# Antibody variants against DNA damage-inducible protein I

The binder covered a largely helical, acidic surface of DNA damage-inducible protein I from Enterobacterales, along with adjoining loops and a hydrophobic patch of tryptophan, phenylalanine and proline.

Target sequence: MRVEVTIDKTKPPPSGAIEALTIELSKRVNRQFPDAVIQVRYASANGLSVLRGRKTDRDLIEEIRQETWESADEWFSTE

Starting antibody Fv: VH: QVQLVQSGAEVKKPGSSVKVSCKASGGFFDYDNIHWVRQAPGQGLEWIGRIILIIDETNYNQKFKGRATITADKSTSTAYMELSSLRSEDTAVYYCARMMIKSESLRDYWGQGTLVTVSS VL: QIQLTQSPSSLSASVGDRVTITCSASSSVVHMYWYQQKPGKAPKAWIYYTDKLASGVPSRFSGSGSGTDYTLTISSLQPEDFATYYCQQLQDFPYTFGGGTKVEIK

Here is the predicted structure of the unmutated complex.
């Protein structure tokens, strides 16, 4: 299973957010999908794609993506 | 000390639009998740939508699709909710809230509310 | 969308009574969230993750449940507990609220 998360490049988050998200999202997704590989990159829109997963897997990973951002104060700080 | 201060009450005619502002002070606005919730007189709470400011992502209650627009201006630490094509059933108090959903540091901060009255 | 049905819609009880408010979801959710609202004021987060009290919430409040059925319980009702209580689910958009339960002190 390969998970790609995209972030809108026209409205980039603070420096270091891509790296921090990759770490935190991998940790959360791997709790349910131990073999999933997570990639985070810039694109023209925020998004999610899941390769070699079922639709129900994609729906769960989308929920995890939103929860991860909704709790960003727990895992991301710019100092 | 996080505070959310909303714009004042408005009286609108049917078919017009309203734009409610929500200015944040204290804390780091750019990391906030701002939700908009309304409450008609004598009725319950209704979720309109939210913005995740760090990635500028919005999600809306489908009930308001095409009528509600949530935006923010990071330079003034202000979030906005615009509701178009107003009807009498849109008469409500409109709240903005910082709702740290699913966070261990859970504290919610709500604006004082903005009464929007839609009448002919 | 997930609909939340609260019961009762209102109740009147004496100081010291045990009060239970229920929230039923139209489909299974993992957690339930509760808010207290006093007249003329904005809501306040009260219970999160089903059973965890928000900061400053008295220990007489508790939450429980799983799946589709969740409860908020006040073990010994106090006069300051006069308010309307709302449940909310945060699993699927729209993040719906229950219809509210108004608690009145006799």
């Amino acid at each position: 299973m390969r998970v790609e998360v995209t972030i809108d490049k026209t409205k980039p988050p603070p420096s270091g957010a891509i790296e921090a998200l990759t770490i935190e999202l991998s940790k959360r997704v791997n709790r349910q999908f131990p073999d999933a590989v997570i990639q985070v990159r810039y694109a023209s829109a925020n998004g999610l794609s899941v390769l070699r997963g079922r639709k129900t897997d994609r729906d769960l990973i989308e929920e995890i993506r939103q929860e991860t951002w909704e709790s960003a104060d727990e895992w991301f700080s710019t100092e | 000390q996080v505070q959310l201060v909303q714009s004042g009450a408005e009286v609108k005619k049917p078919g017009s639009s309203v734009k409610v502002s929500c200015k944040a002070s204290g804390g780091f606005f750019d990391y906030d998740n701002i939700h908009w919730v309304r409450q008609a007189p004598g009725q319950g709470l209704e979720w309109i939508g939210r913005i995740i400011l760090i990635i500028d992502e919005t999600n809306y209650n489908q009930k308001f699709k095409g009528r509600a627009t949530i935006t923010a201006d990071k330079s003034t630490s202000t979030a906005y909710m615009e509701l178009s094509s107003l009807r009498s059933e849109d008469t409500a108090v409109y709240y903005c809230a910082r709702m740290m959903i699913k966070s261990e540091s859970l504290r919610d901060y709500w604006g004082q509310g903005t009464l929007v009255t839609v009448s002919s | 969308q997930i609909q939340l049905t609260q019961s009762p819609s209102s109740l009147s009880a004496s100081v010291g009574d045990r009060v239970t408010i229920t929230c039923s979801a139209s489909s299974s959710v993992v957690h339930m969230y509760w808010y207290q609202q006093k007249p003329g004021k904005a809501p306040k987060a009260w219970i999160y993750y089903t059973d965890k009290l928000a900061s400053g919430v008295p220990s007489r409040f508790s939450g429980s449940g799983s799946g589709t059925d969740y409860t908020l319980t006040i073990s010994s009702l106090q006069p300051e507990d006069f308010a309307t209580y709302y449940c909310q689910q945060l699993q699927d958009f729209p993040y719906t609220f229950g219809g509210g339960t108004k608690v009145e002190i006799k």

All structures and outcomes were computed, and none was confirmed by experiment. H: and L: mark the binder's heavy and light chains, each numbered sequentially, while residues without a prefix belong to the target. Each step was made on and compared with the current lead, initially the starting Fv.

## 1. H:I54V and H:E57Q

In CDR-H2, H:Ile54 rested against Pro14, Trp69 and Phe76, while H:Glu57 hydrogen-bonded to Asn46 and formed a salt bridge with Arg65. The replacements were predicted to diminish binding sharply and were dropped. No reliable complex emerged, but reduced hydrophobic bulk and the lost charge were both plausible causes.

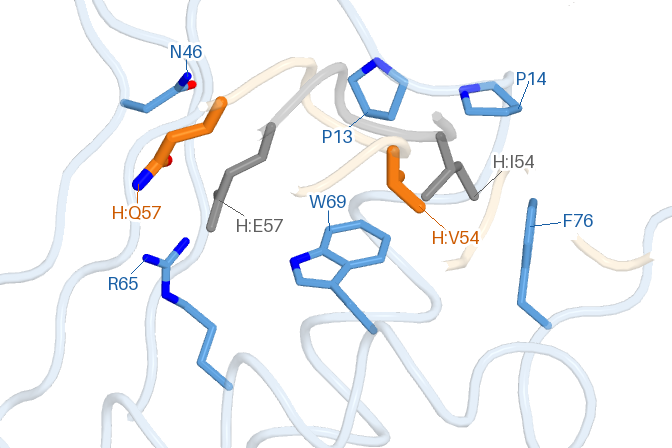
H:I54V and H:E57Q near Pro14, Asn46, Arg65 and Trp69, with old side chains gray, new ones orange and target residues blue. Each close-up shows one of several predicted models, with close polar atoms joined by dashes; the text follows the consensus of the predictions, so the two can differ.

## 2. H:Y31K, H:I52V and H:I55L

H:Tyr31 in CDR-H1 touched Pro14 and Phe76 and hydrogen-bonded to Thr78. Both isoleucines lay against Trp69, and the H:Ile55 backbone bonded to Asn46. This set was predicted to diminish binding, so the current lead stayed. The variant's placement was uncertain, though it may have covered the hydrophobic patch less well.

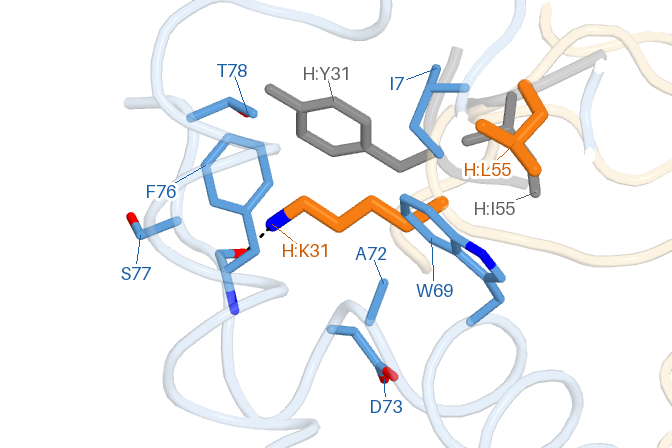
H:Y31K and H:I55L with Trp69, Phe76 and Thr78.

## 3. H:I55M and H:I101N

H:Ile55 contacted Trp69 and Asn46, whereas H:Ile101 in CDR-H3 had no regular target partner. Predicted to diminish binding, the pair was discarded. Without a dependable structure, poorer packing at Trp69 could not be distinguished from a change in CDR-H3 shape.

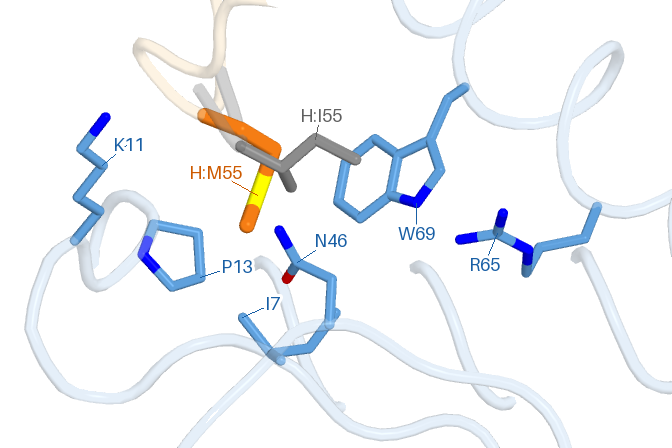
H:I55M beside Asn46, Arg65 and Trp69.

## 4. H:S103D, H:S105Y and L:Y95V

Both CDR-H3 serines hydrogen-bonded to Asp73, H:Ser103 also touched Glu74, and L:Tyr95 in CDR-L3 bonded to Glu70. The combination was predicted to diminish binding and was set aside. Its geometry was unresolved, but an added carboxylate may have been repelled here, and valine had no hydroxyl to offer Glu70.

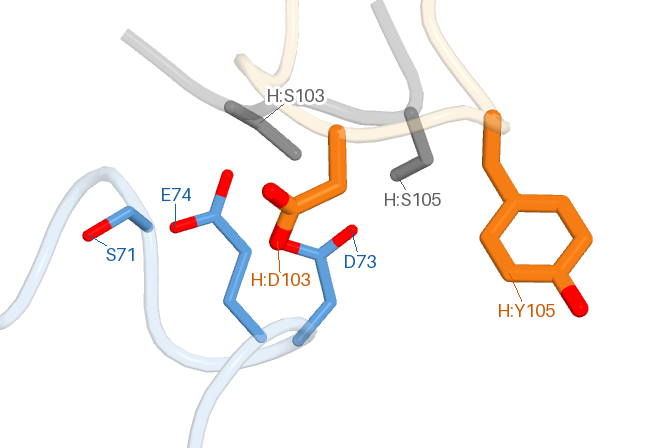
H:S103D and H:S105Y, overlaid on the earlier design's pose, near Asp73 and Glu74.

## 5. H:I52T and H:K102R

H:Ile52 leaned on Trp69, and H:Lys102 in CDR-H3 on Glu67. Together the replacements were predicted to diminish binding, and the current lead was retained. New contacts could not be assigned, although a smaller, polar threonine was probably a poorer partner for the tryptophan ring.

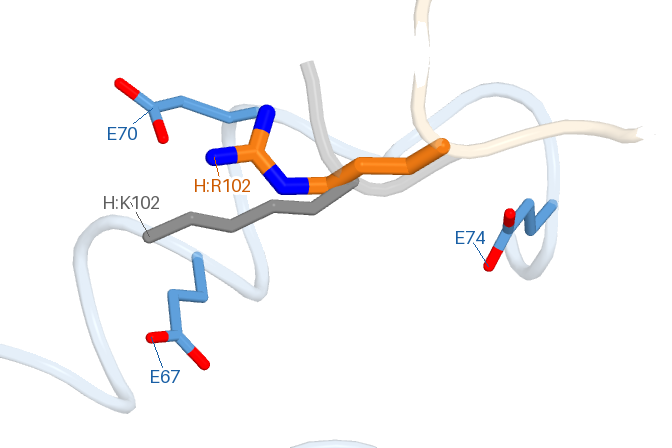
H:K102R, overlaid on the earlier design's pose, near Glu67, Glu70 and Glu74.

## 6. H:I54P and H:S105Y

H:Ile54 occupied the hydrophobic patch, and H:Ser105 bonded to Asp73. This variant was predicted to diminish binding greatly and went no further. It could not be placed with confidence. Proline may have distorted CDR-H2, or tyrosine may have crowded the serine's site.

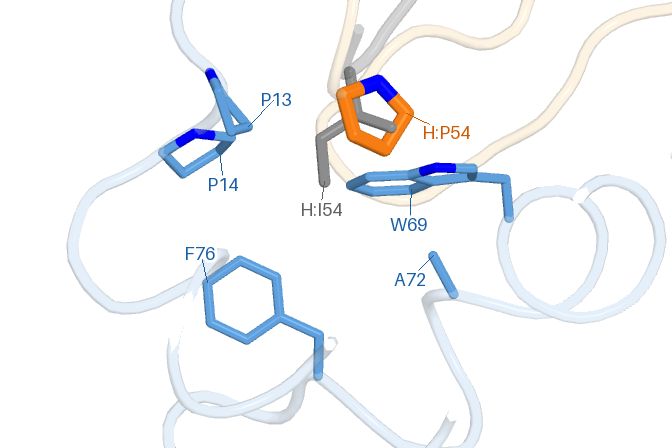
H:I54P against Pro14, Trp69 and Phe76.

## 7. H:K102R

H:Lys102, which touched Glu67, was replaced alone. Predicted binding was essentially unchanged, and the current lead kept lysine. Arginine contacted Ser71, bonded to the Glu70 backbone and formed a salt bridge with Asp73, all without a net gain. That pointed to H:I52T as the likely liability in step 5.

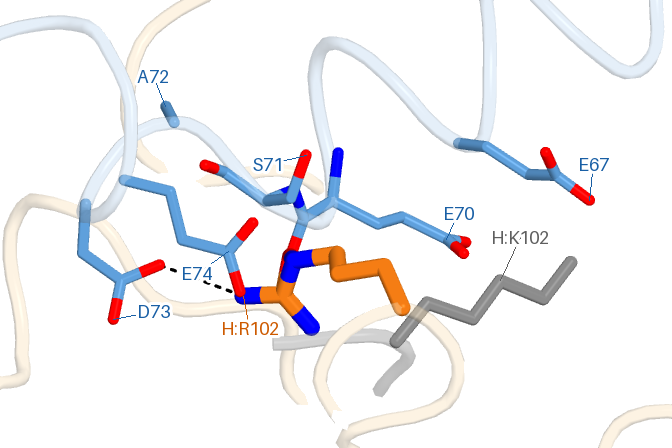
H:K102R among Glu67, Glu70, Ser71 and Asp73.

## 8. H:D32L, H:K102R and H:L106S

Neither H:Asp32 in CDR-H1 nor H:Leu106 in CDR-H3 consistently met the target, while H:Lys102 touched Glu67. The trio was predicted to boost binding, and this variant became the current lead.

H:Leu32 lay against Asp73, H:Arg102 stayed on Glu67, and H:Ser106 hydrogen-bonded to Glu74. H:Tyr31 also gained a backbone bond with Asp73, and H:Arg98 a salt bridge with Glu74. Removing a negative charge and adding a hydroxyl probably suited this acidic stretch, though neither change was tested alone.

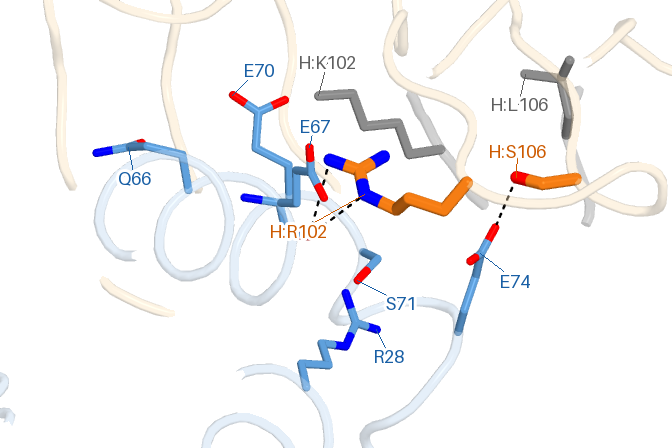
H:K102R and H:L106S with Glu67, Glu70 and Glu74.

## 9. H:Y31D, H:I52F and H:S106I

H:Tyr31 engaged Asp73, Phe76 and Thr78, H:Ile52 touched Trp69, and H:Ser106 bonded to Glu74. The replacements were predicted to diminish binding severely, and none was kept. No trustworthy arrangement was found. Charge repulsion at Asp73, crowding at Trp69 and the missing hydroxyl could each have contributed.

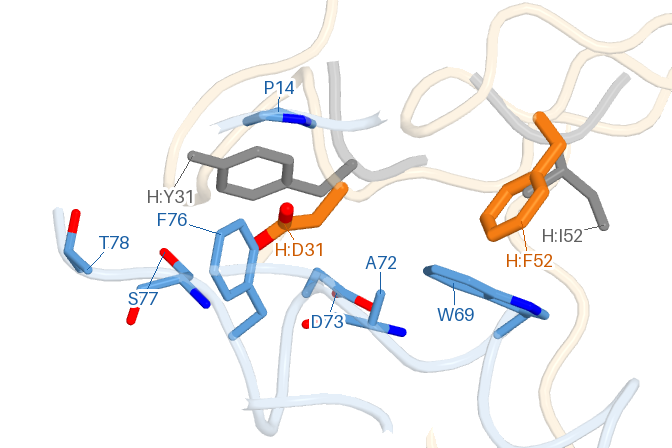
H:Y31D and H:I52F near Trp69, Asp73, Phe76 and Thr78.

## 10. L:Y49N

L:Tyr49 in CDR-L2 hydrogen-bonded to Glu67. Its replacement left predicted binding about the same and was not adopted. Asparagine made no lasting target contact, and H:Asp56 lost its packing against Lys11, suggesting that these interactions contributed little.

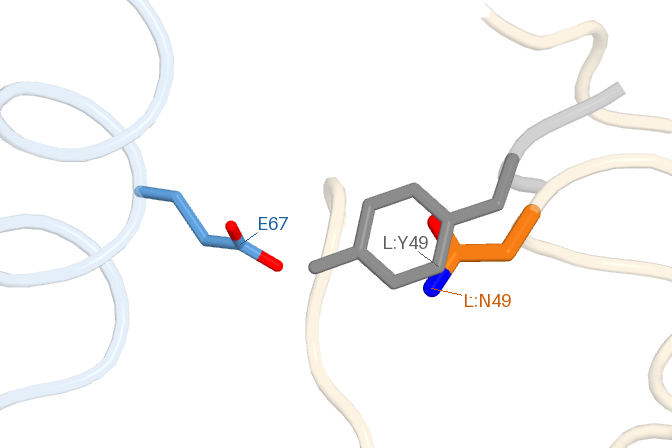
L:Y49N beside Glu67.

## 11. H:N33Y and H:R50M

H:Asn33 in CDR-H1 hydrogen-bonded to the Glu70 backbone, while H:Arg50 in CDR-H2 paired with the Glu70 carboxylate and bonded to Gln66. Changing both was predicted to diminish binding strongly, so both were retained. The complex was poorly defined, but the two-way hold on Glu70 had probably been disrupted, since methionine could not form the salt bridge.

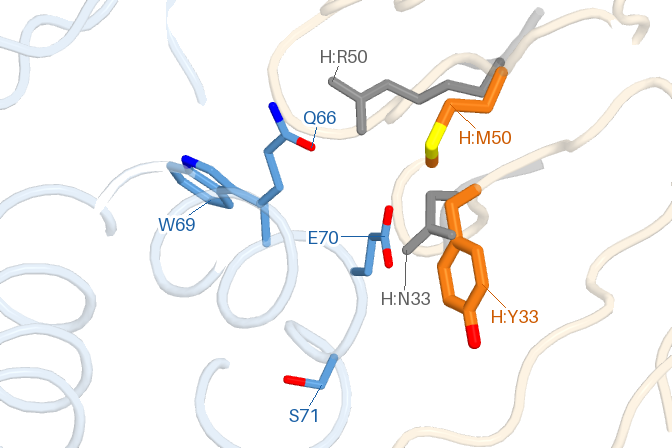
H:N33Y and H:R50M around Gln66 and Glu70.

## 12. H:N33L

H:Asn33 sat against Glu70 and bonded to its backbone. Leucine was predicted to diminish binding and was rejected. Although no reliable structure was available, the similar size of the two side chains suggested that the polar amide mattered.

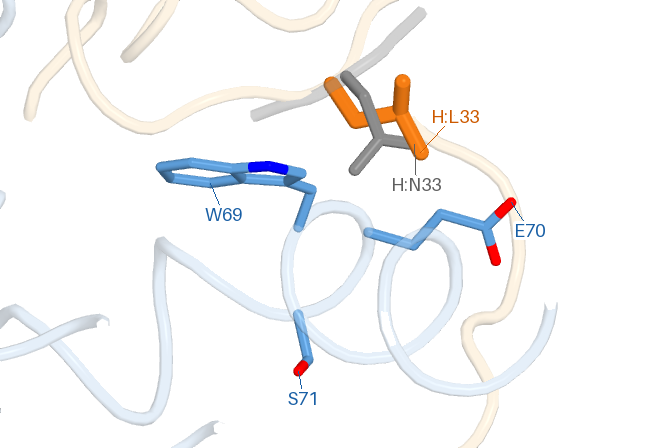
H:N33L near Trp69, Glu70 and Ser71.

## 13. L:V30R

L:Val30 in CDR-L1 only grazed Glu63. Arginine was predicted to boost binding greatly and entered the current lead. It lay along Leu60 and formed a salt bridge with Glu63, while L:Phe93 regained contact with Gln66. Its length and positive charge probably let it engage an acid that valine could scarcely reach.

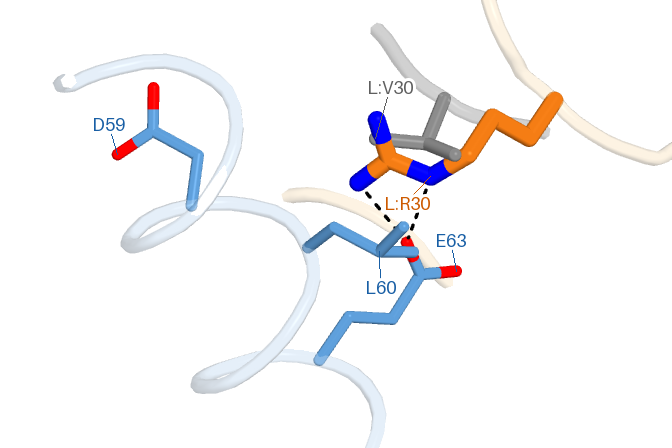
L:V30R with Asp59, Leu60 and Glu63.

## 14. H:I54V, L:R30L and L:F93T

H:Ile54 touched Pro14, Trp69, Ala72 and Phe76, L:Arg30 engaged Leu60 and Glu63, and L:Phe93 covered Gln66. Predicted to diminish binding sharply, the set was dropped. Valine lost Ala72, leucine kept both neighbors without the salt bridge, and threonine left Gln66. These losses apparently outweighed new contacts from H:Tyr31 to Pro14 and L:Tyr95 to Glu70.

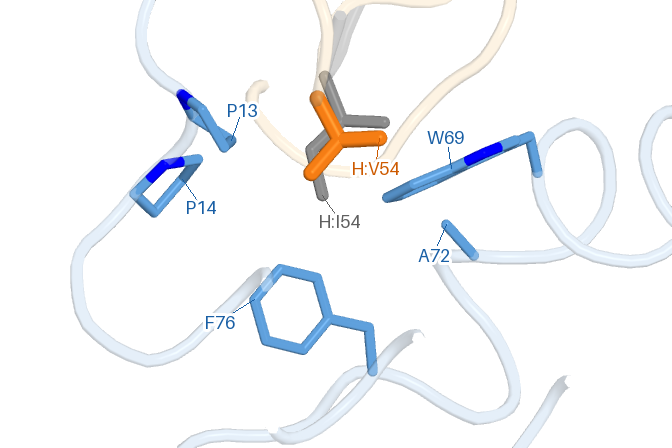
H:I54V among Pro14, Trp69, Ala72 and Phe76.

## 15. H:N33Y and H:S103E

H:Asn33 bonded to the Glu70 backbone, and H:Ser103 brushed Glu74. The pair was predicted to diminish binding greatly and was not carried forward. Tyrosine preserved the Glu70 interactions and glutamate formed a salt bridge with Arg28, so the contacts did not explain the result.

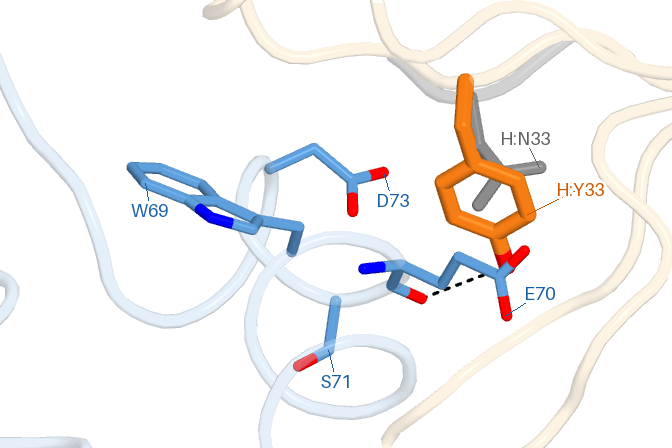
H:N33Y beside Trp69, Glu70 and Asp73.

## 16. H:I52F, H:R98L and H:R102H

H:Ile52 touched Trp69 and Glu70. In CDR-H3, H:Arg98 paired with Asp73 and Glu74, while H:Arg102 lay on Glu67, near the like-charged Arg28. These replacements were predicted to diminish binding strongly, leaving the current lead in place. With the pose uncertain, extra bulk at Trp69 and reduced positive charge remained possible causes.

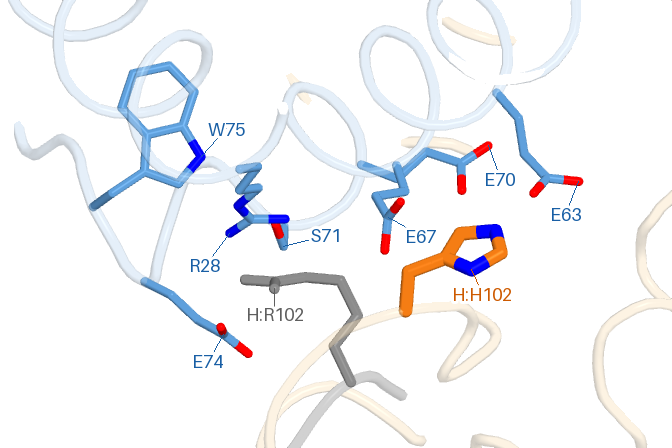
H:R102H with Arg28, Glu67 and Glu74.

## 17. H:L32T, H:I52F and L:R30L

H:Leu32 contacted Asp73, H:Ile52 met Trp69 and Glu70, and L:Arg30 engaged Leu60 and Glu63. The variant was predicted to diminish binding severely and was discarded.

Threonine hydrogen-bonded to Asp73 and phenylalanine kept both partners, but leucine merely skimmed Asp59 and Glu63. H:Ile54 lost Ala72, and H:Ile55 lost Trp69. The missing salt bridge and disturbed CDR-H2 packing were the likeliest causes.

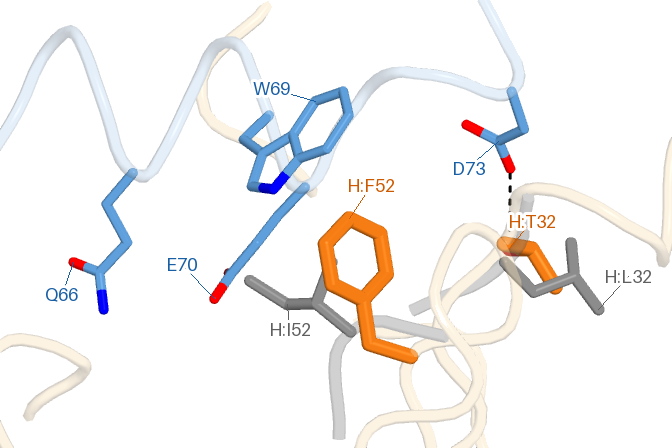
H:I52F and H:L32T near Trp69, Glu70 and Asp73.

## 18. H:D56E and H:R98N

H:Asp56 in CDR-H2 formed a salt bridge with Lys11, as H:Arg98 did with Asp73 and Glu74. The pair was predicted to boost binding and was kept.

Glutamate touched Lys11 without a salt bridge, and asparagine had no stable target contact. H:Tyr31 gained Ala72 and a bond to the Phe76 backbone, but lost its Phe76 packing and Asp73 backbone bond. H:Leu32 also left Asp73. These exchanges did not clearly explain the gain.

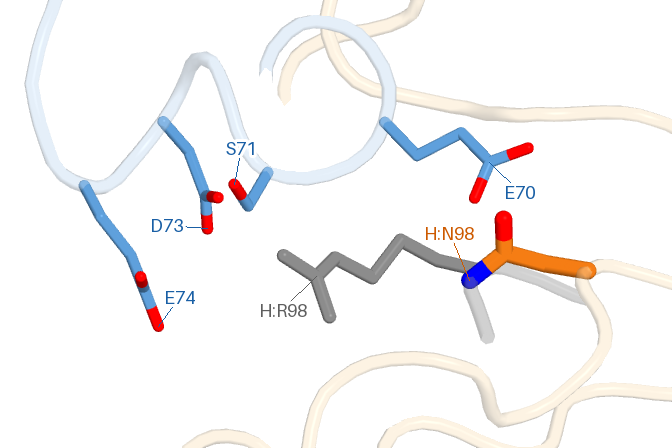
H:R98N with Glu70, Asp73 and Glu74.

## The best design

The step 18 variant ranked highest, with predicted binding far above that of the start. It carried H:D32L, H:D56E, H:R98N, H:K102R, H:L106S and L:V30R, and its interface was modelled with confidence.

Final sequence: VH: QVQLVQSGAEVKKPGSSVKVSCKASGGFFDYLNIHWVRQAPGQGLEWIGRIILIIEETNYNQKFKGRATITADKSTSTAYMELSSLRSEDTAVYYCANMMIRSESSRDYWGQGTLVTVSS VL: QIQLTQSPSSLSASVGDRVTITCSASSSVRHMYWYQQKPGKAPKAWIYYTDKLASGVPSRFSGSGSGTDYTLTISSLQPEDFATYYCQQLQDFPYTFGGGTKVEIK

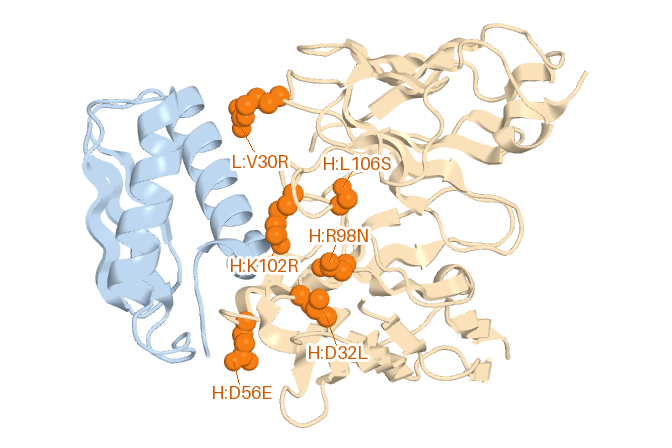
The whole final complex, with the target pale blue, the binder pale orange and side chains that differ from the start as orange spheres.

## What the predictions favored

The clearest preferences came from single replacements: a long, positive side chain at L:30 reaching Glu63, and asparagine over leucine at H:33 against the Glu70 backbone.

The best design covered the Trp69 patch with branched aliphatic side chains at H:Ile52, H:Ile54 and H:Ile55. Around them, H:Arg50 paired with Glu70, H:Glu57 paired with Arg65, H:Tyr31 bonded to Phe76 and Thr78, and the aromatic L:Phe93 and L:Tyr95 met Gln66.

The predictions disfavored reshaping those isoleucines, neutralizing H:Arg50, H:Glu57 or L:Arg30, and placing acids at H:31 or H:103, although this evidence came from combined replacements. Salt bridges were not equally valuable: the one H:Arg102 added brought no gain, and those of H:Asp56 and H:Arg98 appeared dispensable.